# Editing a nanobody against an ArsR-family regulator

The target is an ArsR-family transcriptional regulator from Litoreibacter, or possibly one domain of it. Its binding site combines several helices, a short loop and neighboring strands.

Target sequence: MKTFDDSTLTLVQAASAYAALGSEQRLSLLRTLTRAGDKGMNIGALGEATGLSGANLTHHLKILAHAGLIKQTRQGRSTICAMADYATFKRLNDFLLAECCADLEGHEHG

Starting nanobody sequence: QVQLVETGGGLVQPGGSLRLSCTASGFDFEFHMMNWVRQAPGKGLEWLSGIWPILGNTYYADSVKGRFTISRDNAKNTLYLQMNSLQPDDTAVYFCAKGNPIKDIIIGDLDGMDYWGQGTQVTVSS

Predicted complex (target, then binder):
Amino acid sequence: MKTFDDSTLTLVQAASAYAALGSEQRLSLLRTLTRAGDKGMNIGALGEATGLSGANLTHHLKILAHAGLIKQTRQGRSTICAMADYATFKRLNDFLLAECCADLEGHEHG
Amino acid sequence: QVQLVETGGGLVQPGGSLRLSCTASGFDFEFHMMNWVRQAPGKGLEWLSGIWPILGNTYYADSVKGRFTISRDNAKNTLYLQMNSLQPDDTAVYFCAKGNPIKDIIIGDLDGMDYWGQGTQVTVSS
Repeated sequence: MKTFDDSTLTLVQAASAYAALGSEQRLSLLRTLTRAGDKGMNIGALGEATGLSGANLTHHLKILAHAGLIKQTRQGRSTICAMADYATFKRLNDFLLAECCADLEGHEHG
Repeated sequence: QVQLVETGGGLVQPGGSLRLSCTASGFDFEFHMMNWVRQAPGKGLEWLSGIWPILGNTYYADSVKGRFTISRDNAKNTLYLQMNSLQPDDTAVYFCAKGNPIKDIIIGDLDGMDYWGQGTQVTVSS
């Protein structure tokens, strides 16, 4: 009948995730990782592609990882960053669109 | 003060199932990464699964993928591990571990865990 935990976001969960998206630097990181695909990129390559480096790059990656928008894994001595699974982003989009469409449908705009 | 208490261990036959629970207190459970780790007799620690805060993404070690399911109930401050198709080499002490929000959030990184429970024994034997 339902693992309810993966299919529905609370308002607090959604707000926290969208706050992580609210940064030019973090959006740039995400767009770059989208182009890299499932294989992802090591932190050095990601920094070169985005112009971010050092503690600033690491700071933004931690925010994204904590929010669940990217995943980080160890490959040898490197840390590989990749976009979270499609389902993760679908949950965020579904949360926002469900609220928006529900209200608009109820008002019947011209 | 952070406290993690595991329950639900026991003796089970091969092919059986068991559900572990970890009750958490002393921190804002919903906003922390939580993990299951085990230690088989005479072996080192093996990370099994983690569940991320906020969006609740789950990750599994290859050794348990498809057989074990991690979940959390934030209203009860409780972490769960459903273990199916248990085999003798799953015999171990199972630990609940809290992620350290200051350190890197690398999947399966034991160094990223700051608080651990006392563990619960799982024995799979005929």

Every structure and binding effect described here is predicted by computer rather than measured. Numbering runs sequentially along each chain and follows no antibody scheme.

The nanobody reaches the target through three loops, CDR1, CDR2 and CDR3. Each round edits the baseline, meaning the best nanobody so far, and edits carry forward only when they improve on it.

## Round 1: I54V + Y59F + I105L

In CDR2, Ile54 nestles among target Gln13, Ser16, Ala17, His66 and Ala67, while Tyr59 rests on target Lys71. CDR3's Ile105 touches target Ala65 and His66. Is this variant predicted to bind worse than the baseline?

Result: Yes, it is worse. Val54 loses Ala17 and His66, Phe59 keeps Lys71, and Leu105 shifts to target Lys62 and Gln72. The shorter valine may underfill its niche, although no edit is tested alone.

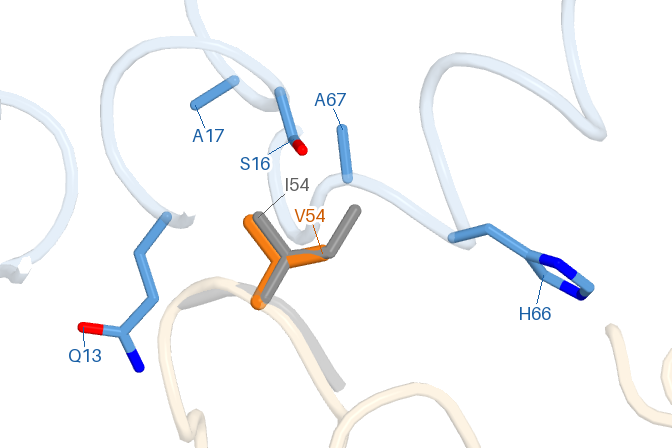
I54V beside target Gln13, Ala17 and His66, with the old side chain gray, the new one orange and target residues blue. Each close-up shows one of several predicted models, with close polar atoms joined by dashes; the text follows the consensus of the predictions, so the two can differ.

## Round 2: P53R + I54F

CDR2's Pro53 leans on target His66, which neighboring Ile54 also touches from its niche between helices. True or false: with P53R + I54F, predicted binding falls below the baseline's.

Result: True, it is predicted to bind less well. Arg53 hydrogen-bonds to His66, but Phe54 keeps only its packing against target Ser16 and its backbone bond to target Gln13. The aromatic ring may fit too poorly for the new bonds to compensate.

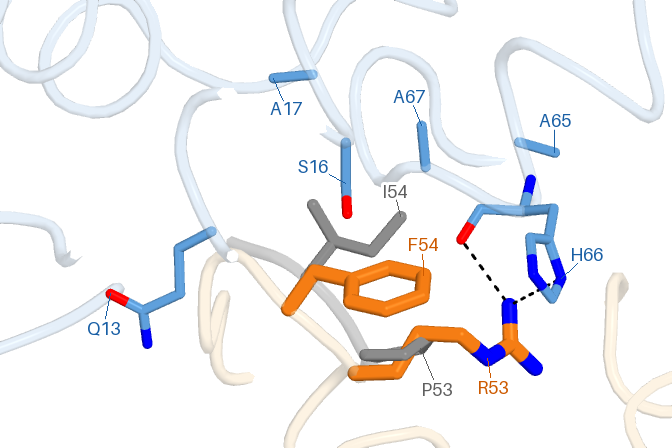
P53R and I54F with target Gln13, Ser16 and His66.

## Round 3: L55W + I106G

CDR2's Leu55 contacts target Leu9 and Ala17, and its backbone hydrogen-bonds to target Arg91. CDR3's Ile106 lies across target Gln72, Thr73 and Thr79. Does this pair leave predicted binding better or worse than the baseline's?

Result: Far worse. The variant cannot be placed reliably on the target, so its contacts are unknown. Tryptophan may crowd the leucine's space, while glycine removes a packing side chain and may loosen CDR3.

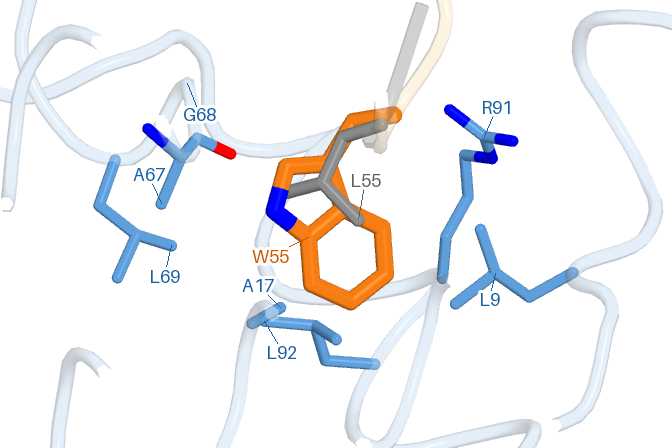
L55W overlaid on the baseline pose, near target Leu9, Ala17 and Arg91.

## Round 4: L55D + D104S

Binder Leu55 meets the target's nonpolar Leu9 and Ala17, and CDR3's Asp104 forms a salt bridge with target Lys62. Is this variant expected to bind worse than the baseline?

Result: Yes, much worse, and no dependable binding arrangement emerges. Burying aspartate among nonpolar groups is generally costly, and serine cannot supply a salt bridge. Either edit could be responsible.

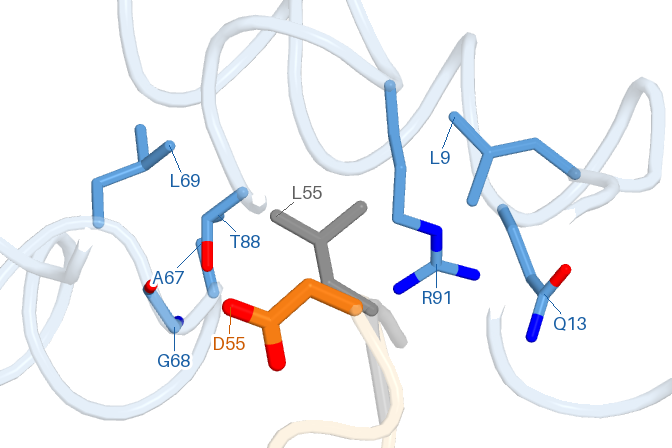
L55D overlaid on the baseline pose, near target Leu9, Leu69 and Arg91.

## Round 5: I107T

CDR3's Ile107 pairs its backbone with that of target Gln72 and rests against target Thr73. True or false: with I107T, the nanobody is no longer predicted to bind as well as the baseline.

Result: True, by a wide margin, and its position on the target becomes uncertain. Threonine is branched like isoleucine but smaller and polar, which suggests that nonpolar bulk helps hold this stretch against the target strand.

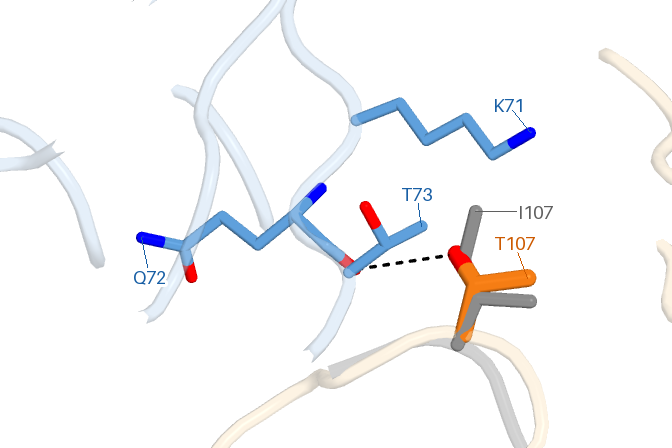
I107T beside target Lys71, Gln72 and Thr73.

## Round 6: F31D + I102D

CDR1's Phe31 touches target Val12 and makes a backbone hydrogen bond to target His66. The backbone of CDR3's Ile102 bonds to target Lys62. Is modelled binding better or worse with these edits?

Result: Better, and both enter the baseline. Asp31 keeps the His66 bond but leaves Val12, while Asp102 only grazes Lys62. These contacts do not explain the gain, though negative charge near the lysine might help.

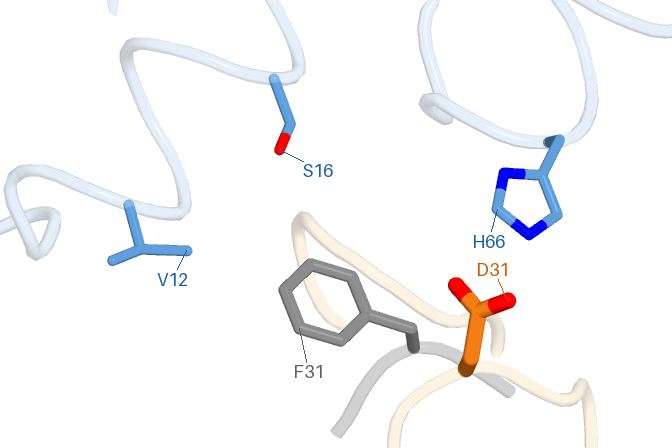
F31D with target Val12, Ser16 and His66.

## Round 7: W52F

In the new baseline, CDR2's Trp52 only brushes target Ala65. Is the W52F variant predicted to bind worse?

Result: No, it is about equivalent, so Trp52 stays. Phe52 settles against target Ala65 and Gly68. The two aromatic side chains appear roughly interchangeable here, and the added packing brings no clear benefit.

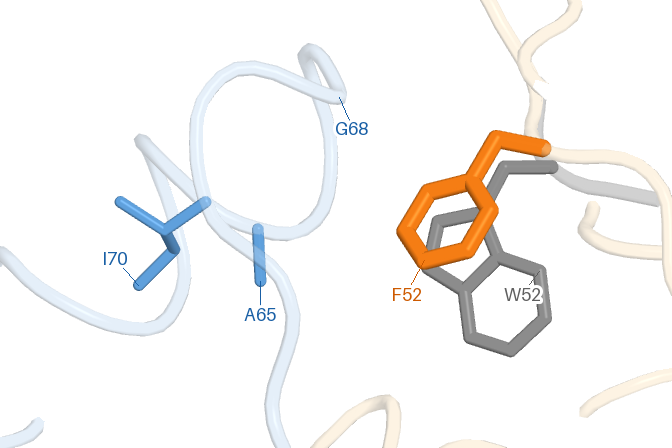
W52F with target Ala65, Gly68 and Ile70.

## Round 8: D31G + D102E

Binder Asp31 bonds through its backbone to target His66, and binder Asp102 hardly reaches target Lys62. True or false: these edits weaken predicted binding.

Result: False; it is predicted to bind about as well, and the baseline stands. Gly31 loses its bond, while the longer Glu102 gains a salt bridge and a backbone hydrogen bond with Lys62. The effects may cancel, or both may be small.

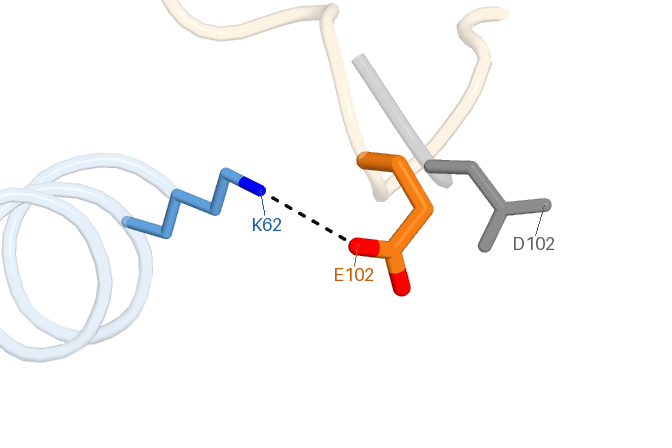
D102E beside target Lys62.

## Round 9: W52S + N57T

Binder Trp52 skims target Ala65, and CDR2's Asn57 hydrogen-bonds to the backbone of target Gly68. Does this pair leave computed binding better or worse?

Result: Worse. Ser52 and Thr57 make only glancing contacts, and the Gly68 bond disappears. Binder Ile54 also leaves target His66, and binder Ile107 leaves target Thr73. The replacements may be too short to brace CDR2 against the target.

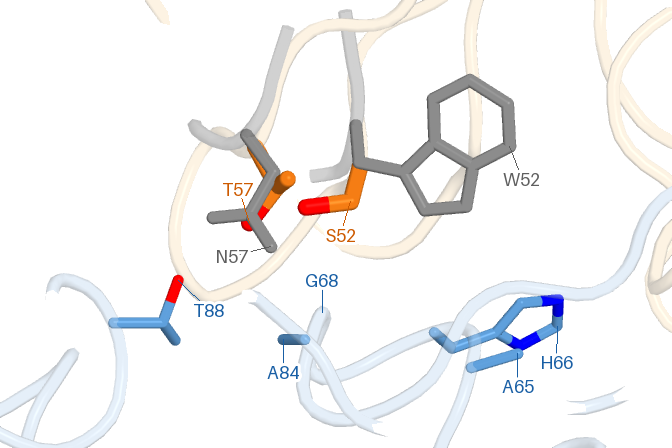
W52S and N57T with target Ala65, His66, Gly68 and Thr88.

## Round 10: L55Y + I105N

Binder Leu55 sits against target Leu9 and Ala17, while binder Ile105 now touches target Lys62, Ala65 and His66. Is this variant predicted to bind worse than the baseline?

Result: Yes, far worse, with no trustworthy model of the complex. As with tryptophan, a ring at position 55 may be too bulky, but Asn105 could also contribute.

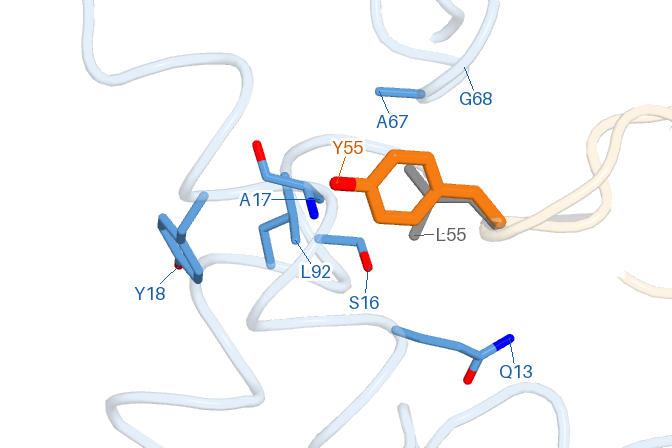
L55Y overlaid on the baseline pose, near target Ala17, Ala67 and Leu92.

## Round 11: N57P

Binder Asn57 hydrogen-bonds to the backbone of Gly68, in the target's short loop. True or false: with N57P, expected binding no longer matches or exceeds the baseline's.

Result: False; predicted binding improves, and Pro57 joins the baseline. Its ring lies against target Gly68 and Thr88. Nearby, binder Leu55 gains packing with target Ala67 and Thr88, plus a backbone-to-backbone hydrogen bond with Ala67. Proline restricts backbone motion and plausibly holds CDR2 in a shape that seats the leucine more fully.

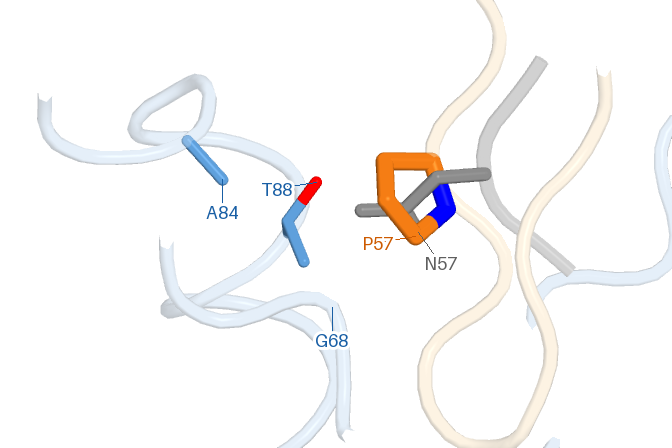
N57P with target Gly68, Ala84 and Thr88.

## Round 12: L55M + I105L

Binder Leu55 now occupies a pocket lined by target Leu9, Ala17, Ala67, Gly68, Leu69, Thr88 and Leu92. Binder Ile105 touches target Lys62, Ala65 and Gln72. Is predicted binding better or worse after these edits?

Result: Much worse. Met55 stays in the pocket but loses Gly68 and Ala67, including the backbone bond to the latter. Leu105 trades Ala65 for target Leu61, and binder Ile54 loses target Ala17 and His66. Both edits preserve nonpolar character, so shape probably matters too.

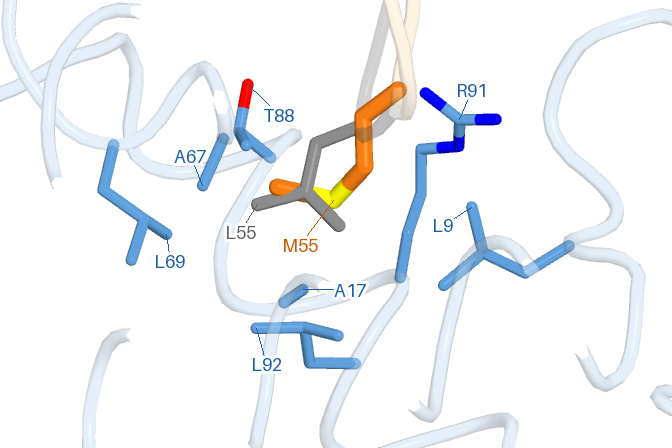
L55M among target Leu9, Ala17, Ala67, Leu69 and Leu92.

## Round 13: G56Y

CDR2's Gly56 lies between Leu55 and Pro57, making only faint contact with target Arg91. Is the G56Y variant modelled to bind worse than the baseline?

Result: Yes, it is worse. Tyr56 reaches target Phe4 and Gln13, but binder Leu55 loses its backbone bond to target Ala67 and its contact with target Gly68. Glycine probably permits a turn worth more than the added packing.

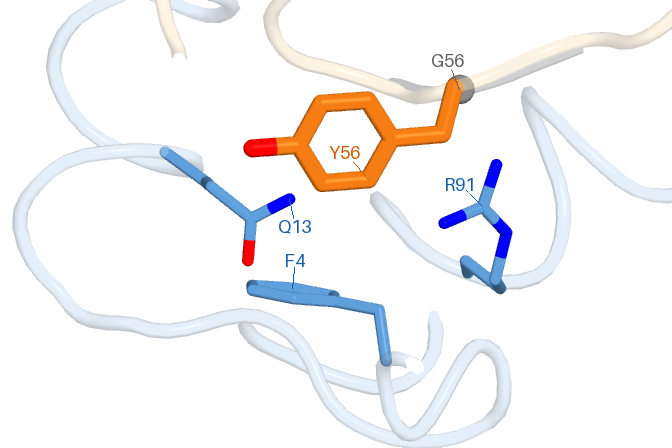
G56Y with target Phe4, Gln13 and Arg91.

## Round 14: P57N + I105F + I107P

Binder Pro57 rests on target Gly68 and Thr88, and Ile105 on target Lys62, Ala65 and Gln72. Binder Ile107 touches target Lys71 and Thr73 while bonding to the Gln72 backbone. True or false: these edits lower predicted binding.

Result: True, and sharply. Asn57 bonds to Thr88, Phe105 meets target Ala65 and His66, and binder Leu55 loses its bond to target Ala67. Pro107 loses the strand pairing, as expected for a residue without a backbone NH. Both loops appear to loosen.

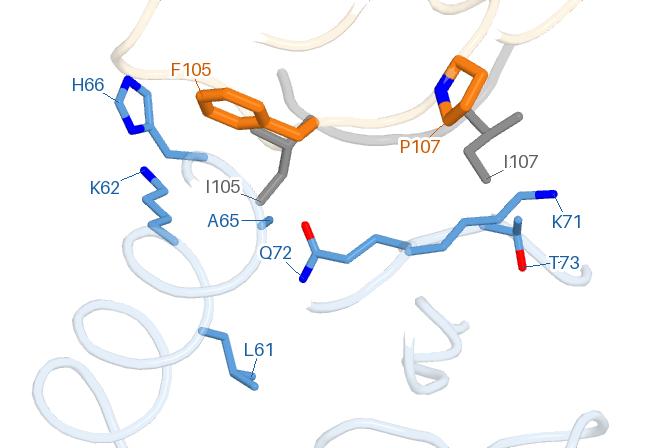
I105F and I107P with target Ala65, His66, Gln72 and Thr73.

## Round 15: W52N + I105D + L110I

Binder Trp52 grazes target Ala65, and binder Ile105 contacts target Lys62, Ala65 and Gln72. CDR3's Leu110 has no lasting contact with the target. Do these edits leave predicted binding better or worse?

Result: Better, and all three carry forward. Asn52 hydrogen-bonds to the backbone of target Ala65 and His66, and Asp105 to that of His66. Ile110 still makes no consistent contact. Backbone groups at a helix end often lack partners, which may explain why these polar side chains suit the spot, though their separate contributions are unknown.

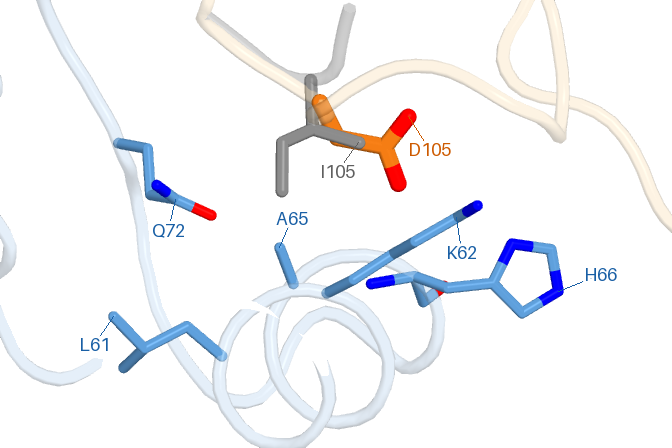
I105D with target Lys62, Ala65, His66 and Gln72.

## Round 16: N52F + D105I

Binder Asn52 and Asp105 both bond to the target backbone around His66. Is this variant predicted to bind worse than the baseline?

Result: Yes, it is worse. Packing replaces those bonds, with Phe52 against target Ala65 and Gly68 and Ile105 against target Ala65 and His66. Because binder Ile110 remains, the previous gain probably owes something to one or both polar residues.

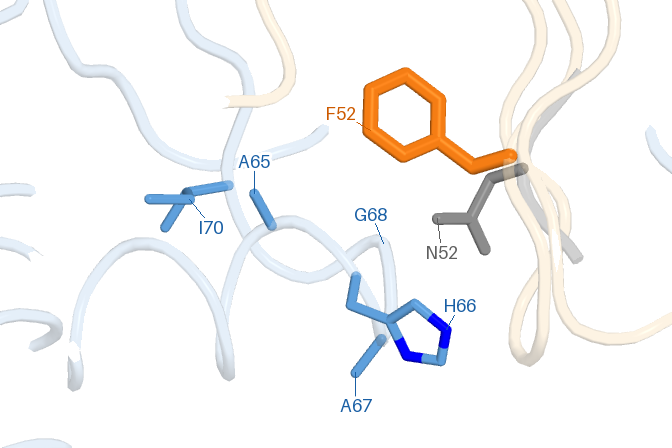
N52F with target Ala65, His66 and Gly68.

## Round 17: D31Y + I54N + I106Y

Binder Asp31 bonds through its backbone to target His66, Ile54 fills the niche around target Ala17 and Ala67, and Ile106 spans target Gln72, Thr73, Arg74 and Thr79. True or false: this variant falls short of the baseline in computed binding.

Result: True, far short, and no reliable placement is found. Asparagine may be too polar for the niche, or either tyrosine may fit badly.

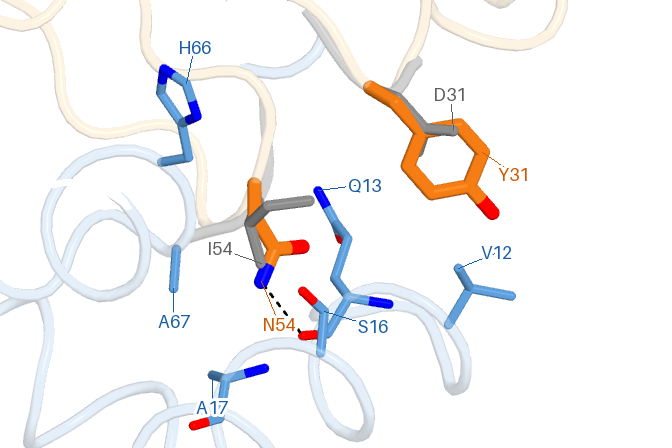
D31Y and I54N with target Val12, Gln13, Ala17 and His66.

## Round 18: P57L + D105S

Binder Pro57 contacts target Gly68 and Thr88, while binder Asp105 bonds to the backbone of target His66. Is expected binding better or worse with this pair?

Result: Far worse. Leu57 keeps only Gly68, and Ser105 bonds to target Gln72 instead of His66. Binder Leu55 again loses its backbone bond to target Ala67, consistent with proline helping to position it, although the serine may share responsibility.

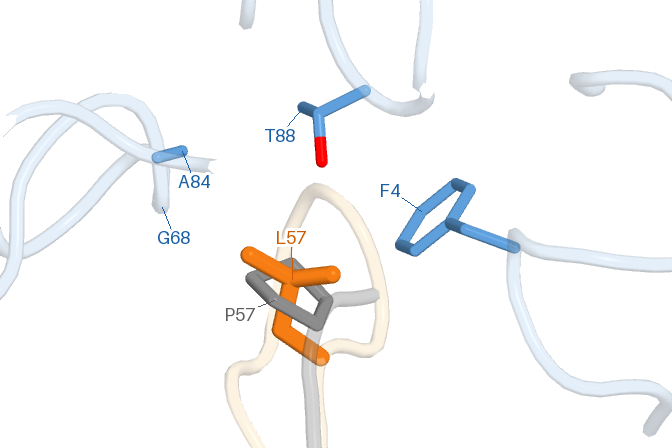
P57L with target Phe4, Gly68 and Thr88.

## The resulting design

The best design is the round 15 variant, carrying F31D + W52N + N57P + I102D + I105D + L110I. It is predicted to bind far better than the starting nanobody, and its interface is modelled with confidence.

Final sequence: QVQLVETGGGLVQPGGSLRLSCTASGFDFEDHMMNWVRQAPGKGLEWLSGINPILGPTYYADSVKGRFTISRDNAKNTLYLQMNSLQPDDTAVYFCAKGNPDKDDIIGDIDGMDYWGQGTQVTVSS

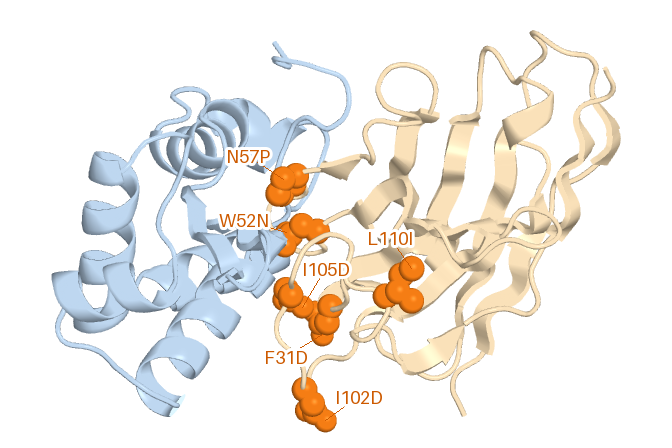
The final complex, with the target pale blue, the nanobody pale orange and side chains that differ from the start as orange spheres.

## What this target wants from a binder

The predictions favor a closely fitted, nonpolar CDR2 tip. Binder Ile54 fills the niche between target Gln13, Ala17 and His66, and binder Leu55 occupies the pocket around target Leu9, Leu69 and Leu92. Glycine at binder position 56 and proline at 57 appear to seat that leucine and support its backbone bond to target Ala67.

Along the target strands, the predictions favor isoleucine at binder position 107, with its backbone free to pair with target Gln72. Binder Ile106 packs alongside, though it is never edited alone. Around target Ala65 and His66, the favored combination is polar, with binder Asn52 and Asp105 bonding to the target backbone. Binder positions 31 and 102 allow more latitude, since glycine with glutamate does about as well as two aspartates.

The predictions count against tyrosine at 56 and threonine at 107, each tested alone. Every variant replacing Ile54, Leu55 or Pro57 also fares worse, always alongside other edits. Above all, they disfavor gaining new contacts at the cost of unseating the CDR2 tip.